Mutation series of a minibinder against Chryseobacterium enterochelin esterase

The target is enterochelin esterase from Chryseobacterium, and the sequence shown may be one domain of it.

Target sequence: MNKSIILTVTFTLSGVLFSAQTSDKQAPQGFDVENPTISHGKIDTVQYVSKTVGTTRKALIYTPPGFKKGNKYPVLYLLHGIGGDEKEWFNQGKPNVILDNLYAQGKLQPMIVVLPNGRAMKNDRATGNIMAPDKVEAFTTFEKDLLNDLIPFVEKKYPVKKDRESRALAGLSMGGGQTQNFAFGNMDKFAWLGSFSSAPNTKDPDKLLPNPQDALKLKLIFISCGDADGLMPLSKRTSDYLKKNKIPHIFYIEPGGHDFKVWKNDLYIFSQLLFKPIDKSQFSNFTVLGKPEATNIRNAQYPKILPDERVMFKIKAPEAQKVQIDLGKKAALKKESDSFWIGTTDPQSGSFHYYSNRYSF

Starting minibinder, 76 residues: MTYDEEDLEFAKEYLLSMLAAPMTIEFLGHFLTEEEVEDAKEEFKEYKRSGGKISPKLKKYAEKLAKELKKLKGDD

Predicted complex (target, then binder):
């Protein structure tokens, strides 16, 4: 990384601005704690015939609080990782608890969530060498199982919307790789993509999107990874390709490694974006953890160079009504608290100079 | 399984990223033996001391990883 931050100059002008509401950047304490005083969704185990595998397979299905058969719901298919099965998200992620709490706060569009087993083979348990050639093939084979067996089953048995804009695919680790491979490969079926900490089964970006402009029809491309996760190069490679080709997306880098603490936070953030009008101008405002720039004046913790080379600013200006960073192109900050303004700029290479402008009206 | 120069360069980046990440380093065990992982850790210390020089042993492990990663992608 070839970056330096050399100089800050500040002056105050009049203006009026407040923080944007779409910038919940990390799940708050208690987001995954059951609240007995609210309405709860239901988790059911279902069985479906997989013609692809030649067996009956299991999935868990979450229906939201206030579920009524007379309504039509959008659907999220949420994929597990390398050592998991249809229960992994439920057992380790508490998706029902997270979603119930978010519904009670009015933060979600009601949705059905399907937790399938992404290892499409006759013995689909996570036993033996999970990297064996037949196990790897089973994660690839799941594309046919999902499209030809599972989705039709869900659409027959549940009151769901059947259009692409009402179908989301997301997953962690190997399921994150499946998500990229299957959603980019089937953009006529999915409009929302959430890839969490994607694993080495992720195709090279030029194979995922030989014509990258095709991805403009996706409503949301959400790519996340923990900042201590060794798999980061896979997520970064996809994000770099999308960025090079000017495809709007979220690259959300968060504190942590390769574990459910990270993936619960990902579900918390991602689920709130689903099945709503999308403002792609907000994608760059998702908080990422970064390291303080080595040339920062007076040991300041900001600005920070983020792993995707954007520069994050946090400025204390309790009396300001508008704050912006000027790097030649102006970037408005959003109020985070009574005293602080936060935001990011486009990626910066090499040394740069900036000004922070503070306005009081 | 064959790999090209691009595959090898990515495998080097992947190997180094995994070696720098104590919480995920165990995933190298899907591709390398326990002895090879321990050897790669020692080579990573030298990589850091040398200012980024990849040793012949690290290159050998990256080559093995390039083959294994290509199998997982399924795009050949």
């Amino acid at each position: 990384m070839n970056k330096s931050i050399i100089l800050t100059v500040t002056f105050t002008l009049s203006g009026v601005l407040f923080s944007a509401q779409t910038s919940d950047k990390q799940a708050p304490q208690g987001f995954d704690v059951e609240n007995p005083t609210i309405s709860h969704g239901k988790i059911d185990t279902v069985q479906y015939v997989s013609k692809t595998v030649g067996t009956t397979r299991k999935a868990l299905i979450y229906t939201p609080p206030g579920f009524k058969k007379g309504n039509k719901y959008p659907v999220l298919y949420l994929l597990h990782g390398i050592g998991g099965d249809e229960k992994e998200w439920f057992n380790q992620g508490k998706p029902n608890v997270i979603l119930d709490n978010l519904y009670a706060q009015g933060k979600l569009q009601p949705m059905i969530v399907v937790l399938p087993n992404g290892r499409a083979m006759k013995n689909d348990r996570a036993t033996g060498n999970i990297m064996a050639p037949d196990k790897v093939e089973a994660f690839t084979t799941f594309e046919k199982d999902l499209l030809n067996d599972l989705i039709p089953f869900v659409e027959k048995k549940y009151p769901v919307k059947k259009d692409r804009e009402s179908r989301a695919l997301a997953g962690l680790s190997m399921g994150g790789g499946q998500t990229q491979n299957f959603a980019f490969g089937n953009m006529d079926k999915f409009a929302w993509l959430g890839s969490f900490s994607s694993a080495p089964n992720t195709k090279d970006p030029d194979k995922l999107l030989p014509n990258p402009q095709d991805a403009l029809k996706l409503k949301l491309i959400f790519i996340s990874c923990g900042d201590a996760d060794g798999l980061m190069p896979l997520s970064k490679r996809t994000s770099d390709y999308l960025k090079k080709n000017k495809i709007p997306h979220i690259f959300y880098i968060e504190p942590g490694g390769h574990d459910f603490k990270v993936w619960k936070n990902d579900l918390y953030i991602f689920s709130q974006l689903l099945f709503k009008p999308i403002d792609k101008s907000q994608f760059s405002n998702f908080t990422v953890l970064g390291k303080p720039e080595a040339t920062n004046i007076r040991n300041a913790q900001y600005p920070k160079i983020l792993p995707d080379e954007r520069v994050m600013f946090k400025i204390k200006a309790p009396e300001a009504q508008k704050v912006q960073i000027d790097l030649g192109k102006k970037a408005a900050l959003k109020k985070e608290s009574d005293s602080f303004w936060i935001g990011t700029t486009d990626p910066q290479s090499g040394s740069f100079h900036y000004y922070s402008n503070r306005y009081s009206f | 399984m064959t790999y090209d120069e691009e595959d090898l360069e990515f495998a080097k980046e992947y190997l180094l990223s995994m070696l720098a990440a104590p919480m995920t380093i165990e995933f190298l065990g899907h591709f390398l033996t326990e002895e090879e992982v321990e050897d790669a850790k020692e080579e990573f210390k030298e990589y850091k001391r040398s200012g980024g020089k990849i040793s012949p042993k690290l290159k050998k492990y990256a080559e093995k990883l390039a083959k294994e990663l290509k199998k997982l992608k399924g795009d050949d």

The site is made largely of loops. It has a nonpolar stretch around target G230, L231, P233 and L234, another patch at M131, V136, M174 and P200, and charged residues including D204 and K207. The binder meets it with helices 1, 2 and 4. Below, residues numbered up to 76 are the binder's, and all higher numbers are the target's. Structures and outcomes alike come from comparing computed models, and nothing is measured. Each step is judged against the working design, the best variant so far.

1. It seems that S17V, placed in the starting design, is very unfavorable to predicted binding. Binder S17, on helix 1, hydrogen bonds to the backbone of target G230 and sits against G230 and P233. Valine has no hydroxyl for that bond and branches close to the main chain, so it may also crowd the loop. The variant cannot be placed reliably on the target, which leaves this an inference. S17 stays.

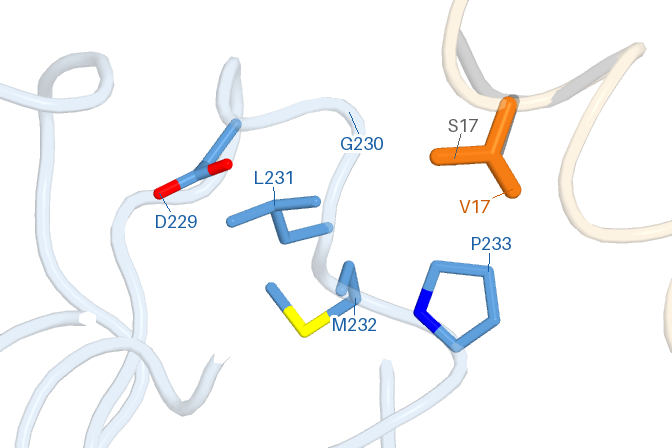
Binder mutation S17V, with the old side chain in gray, the new one in orange, and target residues including G230, L231 and P233 in blue. Here and below, any dashes link polar atoms that lie close in one sampled model; only those that persist from model to model count as bonds in the text.

2. After Y14R and L72I, the binder is predicted to hold the target far more loosely than the working design does. Y14 on helix 1 rests on target P200 and L231, while L72 on helix 4 touches V136 and P200. The variant has no dependable binding geometry. A charged arginine would plausibly suit this nonpolar surface poorly, but the altered branching at position 72 could also matter. Neither mutation is kept.

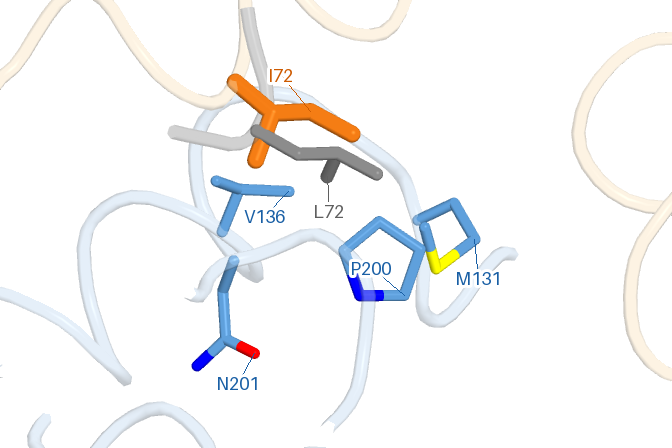
Binder mutation L72I with target M131, V136, P200 and N201.

3. Predicted binding strength for the Y14L variant seems higher than for the working design. Leucine gives up the tyrosine's contact with target P200, keeps L231, and adds P233 and L234. A compact aliphatic side chain appears to fit this nonpolar stretch better than the long phenol. Elsewhere, binder T24 settles against G230 and K70 forms a salt bridge with D204, while M18 leaves G230 and K73 no longer lies against D204. Y14L enters the working design.

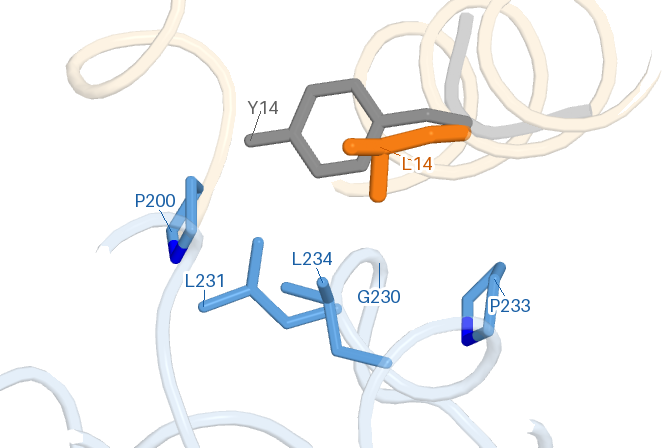
Binder mutation Y14L with target P200, L231, P233 and L234.

4. With E13Q, modelled binding suffers. E13 on helix 1 leans on target P233, whereas the glutamine only grazes it, and a new contact between binder M23 and target H258 does not compensate. The two side chains are close in size and E13 has no salt bridge to the target, so the contacts explain the loss only in part. E13 is retained.

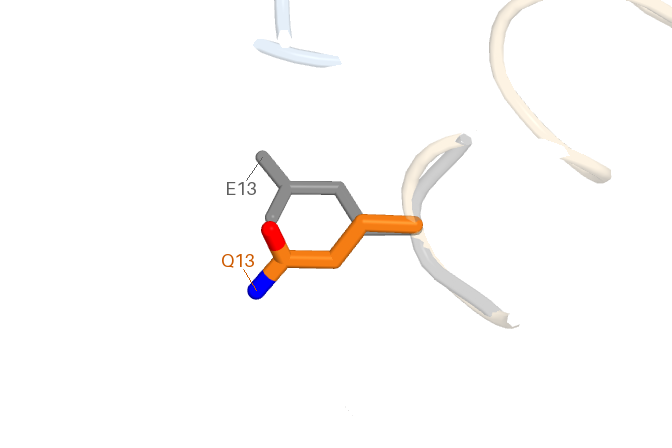
Close-up of binder mutation E13Q.

5. Incorporating F10I and T24N is expected to reduce affinity sharply. I10 still reaches the phenylalanine's partners, target P233, L234 and R237. On helix 2, T24 lies against G230, L231 and H258; asparagine keeps only G230 of these, while hydrogen bonding to D229 and the G230 backbone. The binder shifts, and despite some new contacts, F31 leaves target P200 and K70 loses its salt bridge. The added hydrogen bonds may not repay the lost packing, though the two mutations cannot be separated. Both are dropped.

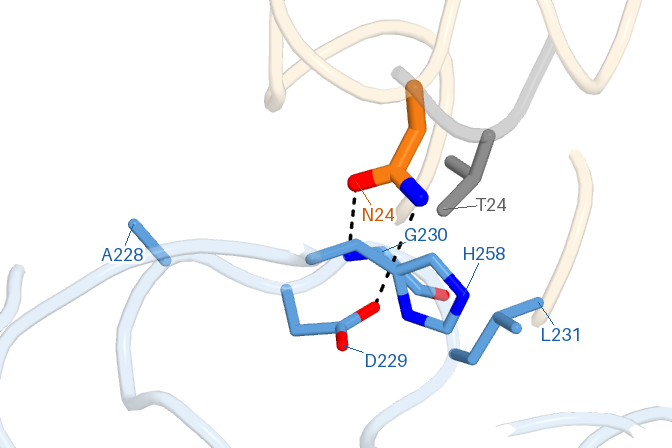
Binder mutation T24N with target D229, G230, L231 and H258.

6. Computed affinity after S17F and D75K stands far below that of the working design. No trustworthy placement emerges from which to read new contacts. Phenylalanine cannot make the serine's hydrogen bond to target G230 and needs much more room. Binder D75 only brushes target K207, although a lysine there could bring like charges together. Step 1 makes position 17 the likelier cause, without proving it. The working design is unchanged.

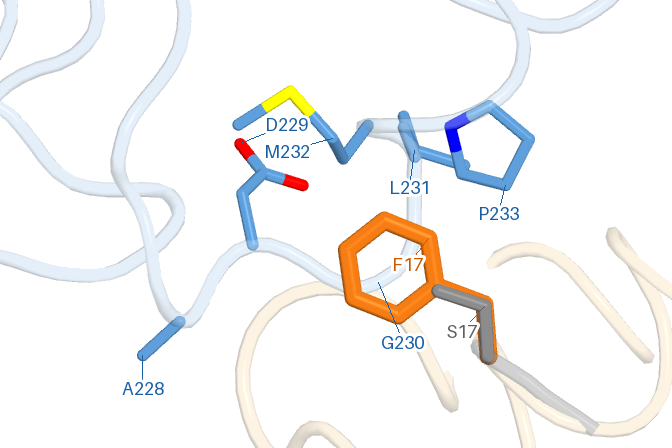
Binder mutation S17F with target A228 through P233.

7. The pair E13W and S17Q seems strongly unfavorable to predicted binding. Both original residues touch target P233, and S17 also bonds to the G230 backbone; with the replacements, the binder's position is uncertain. Glutamine can donate a hydrogen bond but may be too long to do so here, and the bulky tryptophan may carry its own cost. Neither is carried forward.

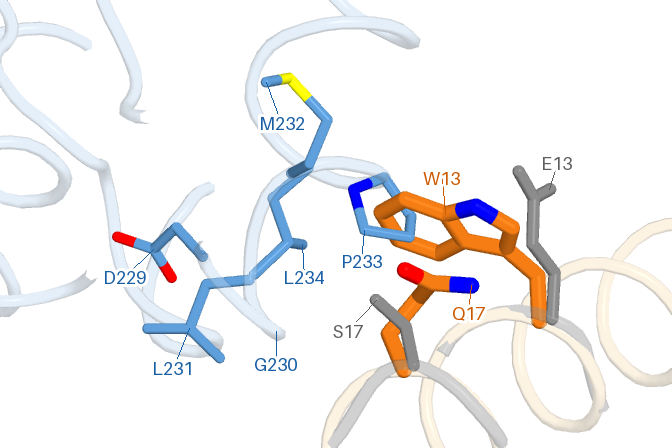
Binder mutations E13W and S17Q with target D229 through L234.

8. After H30M and D75S, the modelled binder holds on to the target more tightly than the working design does. H30 on helix 2 touches target M131 and V136 and hydrogen bonds to the M131 backbone. Methionine forfeits that bond but reaches V136, M174, P200 and N201, suggesting that a flexible nonpolar chain suits this patch. Position 75 trades a faint contact with K207 for one with T140. Binder F27 gains M131, L72 loses P200, and K73 is no longer near the like charge of R237. Both mutations are kept, with the gain belonging to the pair.

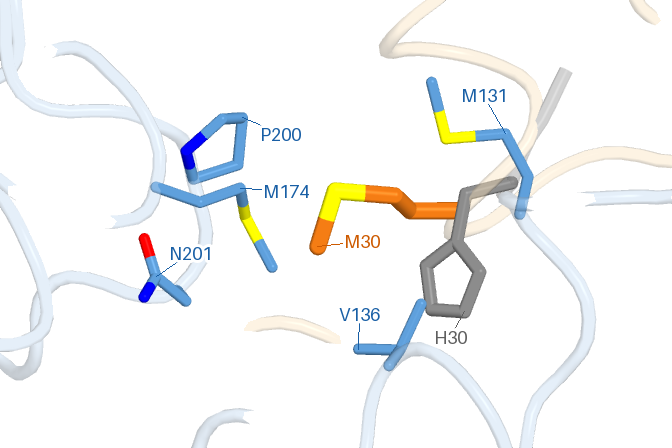
Binder mutation H30M with target M131, V136, M174, P200 and N201.

9. Predicted binding strength for the variant with A21S and S75D seems about level with the working design. Binder position 21, in a loop, only skims target A228 and G230 as either residue. The restored D75 forms a salt bridge with K207, yet there is no net benefit, perhaps because water competes for such ion pairs. This hints that M30 matters more than S75 in step 8. The working design keeps A21 and S75.

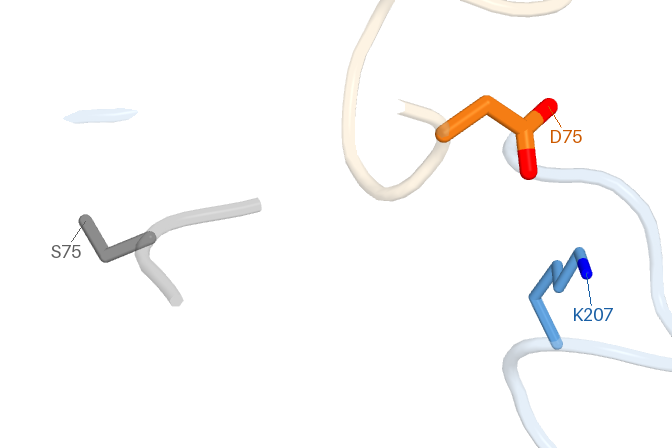
Binder mutation S75D with target K207.

10. With F31K, predicted binding suffers badly. F31 on helix 2 rests against target P200, and aromatic rings generally pair well with proline. Lysine would put a charge beside that nonpolar surface and might also disturb the binder's own packing. The modelled complex is too uncertain to distinguish these possibilities. F31 stays.

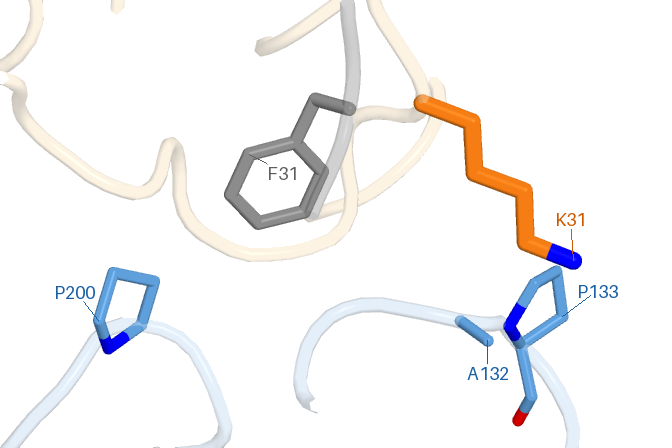
Binder mutation F31K with target A132, P133 and P200.

11. Incorporating F10I and F27Y is predicted to reduce affinity greatly. This time I10 keeps only target R237, losing P233 and L234. F27 on helix 2 nestles among I82, M131, M174, A199, P200, L231 and H258; tyrosine retains all but M174 and hydrogen bonds to S173. The shorter reach of isoleucine, the cost of burying a hydroxyl, or both could be responsible. F10I also features in step 5, but neither variant isolates it. Both mutations are set aside.

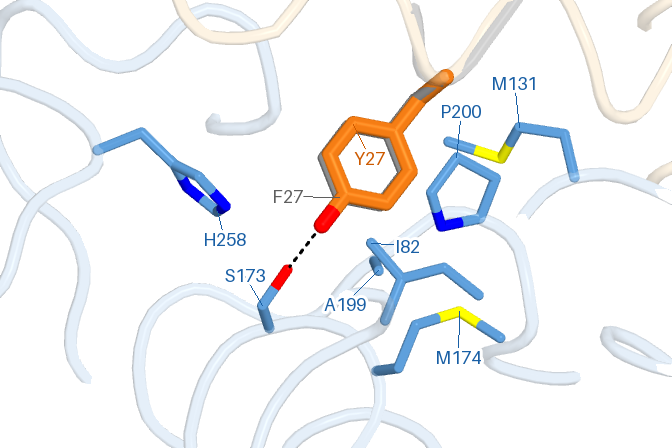
Binder mutation F27Y with target residues including I82, S173, M174, P200 and H258.

12. Modelled affinity after T24Y stands below that of the working design. Tyrosine keeps the threonine's contacts with target G230, L231 and H258, adds D229, and hydrogen bonds to the backbones of A228 and G230. However, binder L14 loses L231, S17 loses its hydrogen bond to G230, and F27 loses H258. The large ring seems to gain its contacts at its neighbors' expense. T24 is retained.

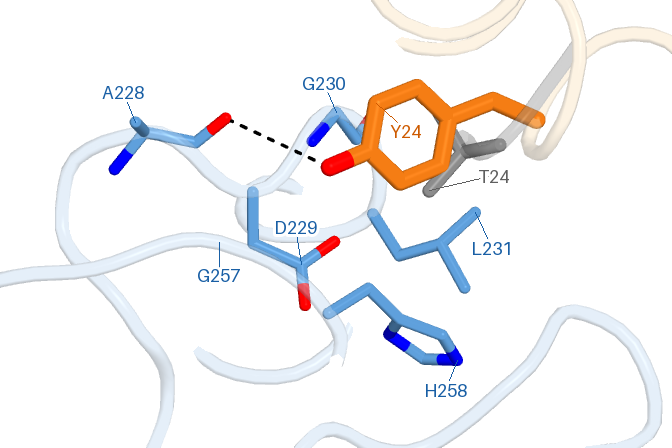
Binder mutation T24Y with target A228, D229, G230, L231 and H258.

13. It seems that E68W and K73N, placed together in the working design, are favorable to predicted binding. Both lie on helix 4. E68 has no lasting contact with the target, whereas tryptophan covers the nonpolar V136 and P200. K73 makes a backbone hydrogen bond to target T140; asparagine instead bonds to both the backbone and side chain of D204 and lies against D204 and K207. Binder L69 gains P200, while F31 loses it and F27 loses M131. Either the nonpolar cover or the new hydrogen bonds could drive the gain, and both mutations are adopted.

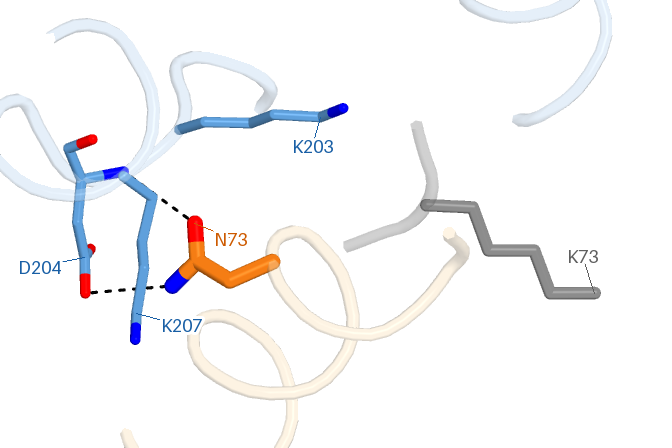
Binder mutation K73N with target K203, D204 and K207.

14. After M30D, the binder is expected to hold the target more loosely than the working design does. M30 at this stage spans target M131, V136, M174 and P200, while aspartate reaches only M131. Binder F27 picks up M174, but L14 loses L231 and L69 loses P200. A short, charged side chain probably leaves the patch underfilled and is costly to remove from water. M30 stays.

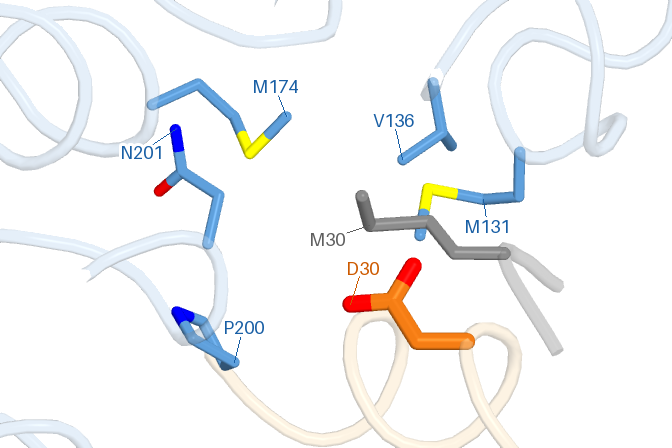
Binder mutation M30D with target M131, V136, M174, P200 and N201.

The best design in the series is that of step 13, carrying Y14L, H30M, E68W, K73N and D75S. Its predicted binding is far better than that of the start, and its interface is modelled with confidence.

Final sequence: MTYDEEDLEFAKELLLSMLAAPMTIEFLGMFLTEEEVEDAKEEFKEYKRSGGKISPKLKKYAEKLAKWLKKLNGSD

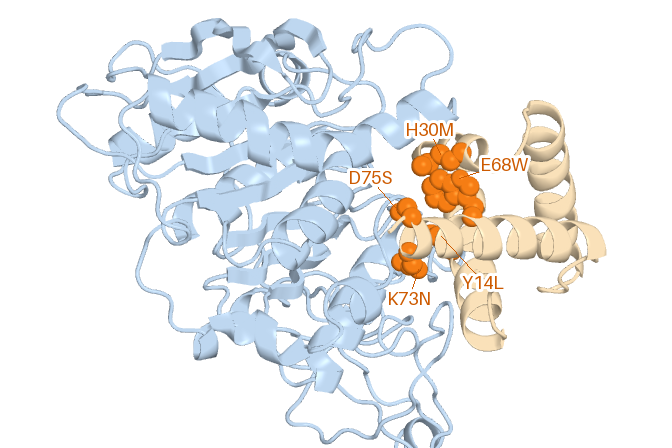
The whole final complex, with the target in pale blue, the binder in pale orange, and side chains that differ from the start as orange spheres.

Against this target, the predictions favor closely fitted nonpolar contacts supported by short polar side chains. On binder helix 1, they prefer leucine to tyrosine at position 14, against target L231, P233 and L234. Position 17 calls for a small serine bonded to the G230 backbone, and F10 and E13 are best left against P233. On helix 2, they favor a compact threonine at 24, phenylalanine at 27 among target I82, A199, P200, L231 and H258, and a flexible nonpolar methionine at 30 by V136 and M174. F31 is worth keeping, although its P200 contact is absent from the final model. On helix 4, they favor tryptophan at 68 over V136 and P200 together with asparagine at 73 bonded to D204, which also pairs with binder K70. Positions 21 and 75 appear to contribute little.

The predictions argue against larger side chains at 17 and 24, aspartate at 30, lysine at 31 and glutamine at 13. Arginine at 14, isoleucine at 10 and tyrosine at 27 are also suspect, though only from paired mutations. An added hydrogen bond or salt bridge does not by itself ensure better predicted binding, particularly when the surrounding packing is lost.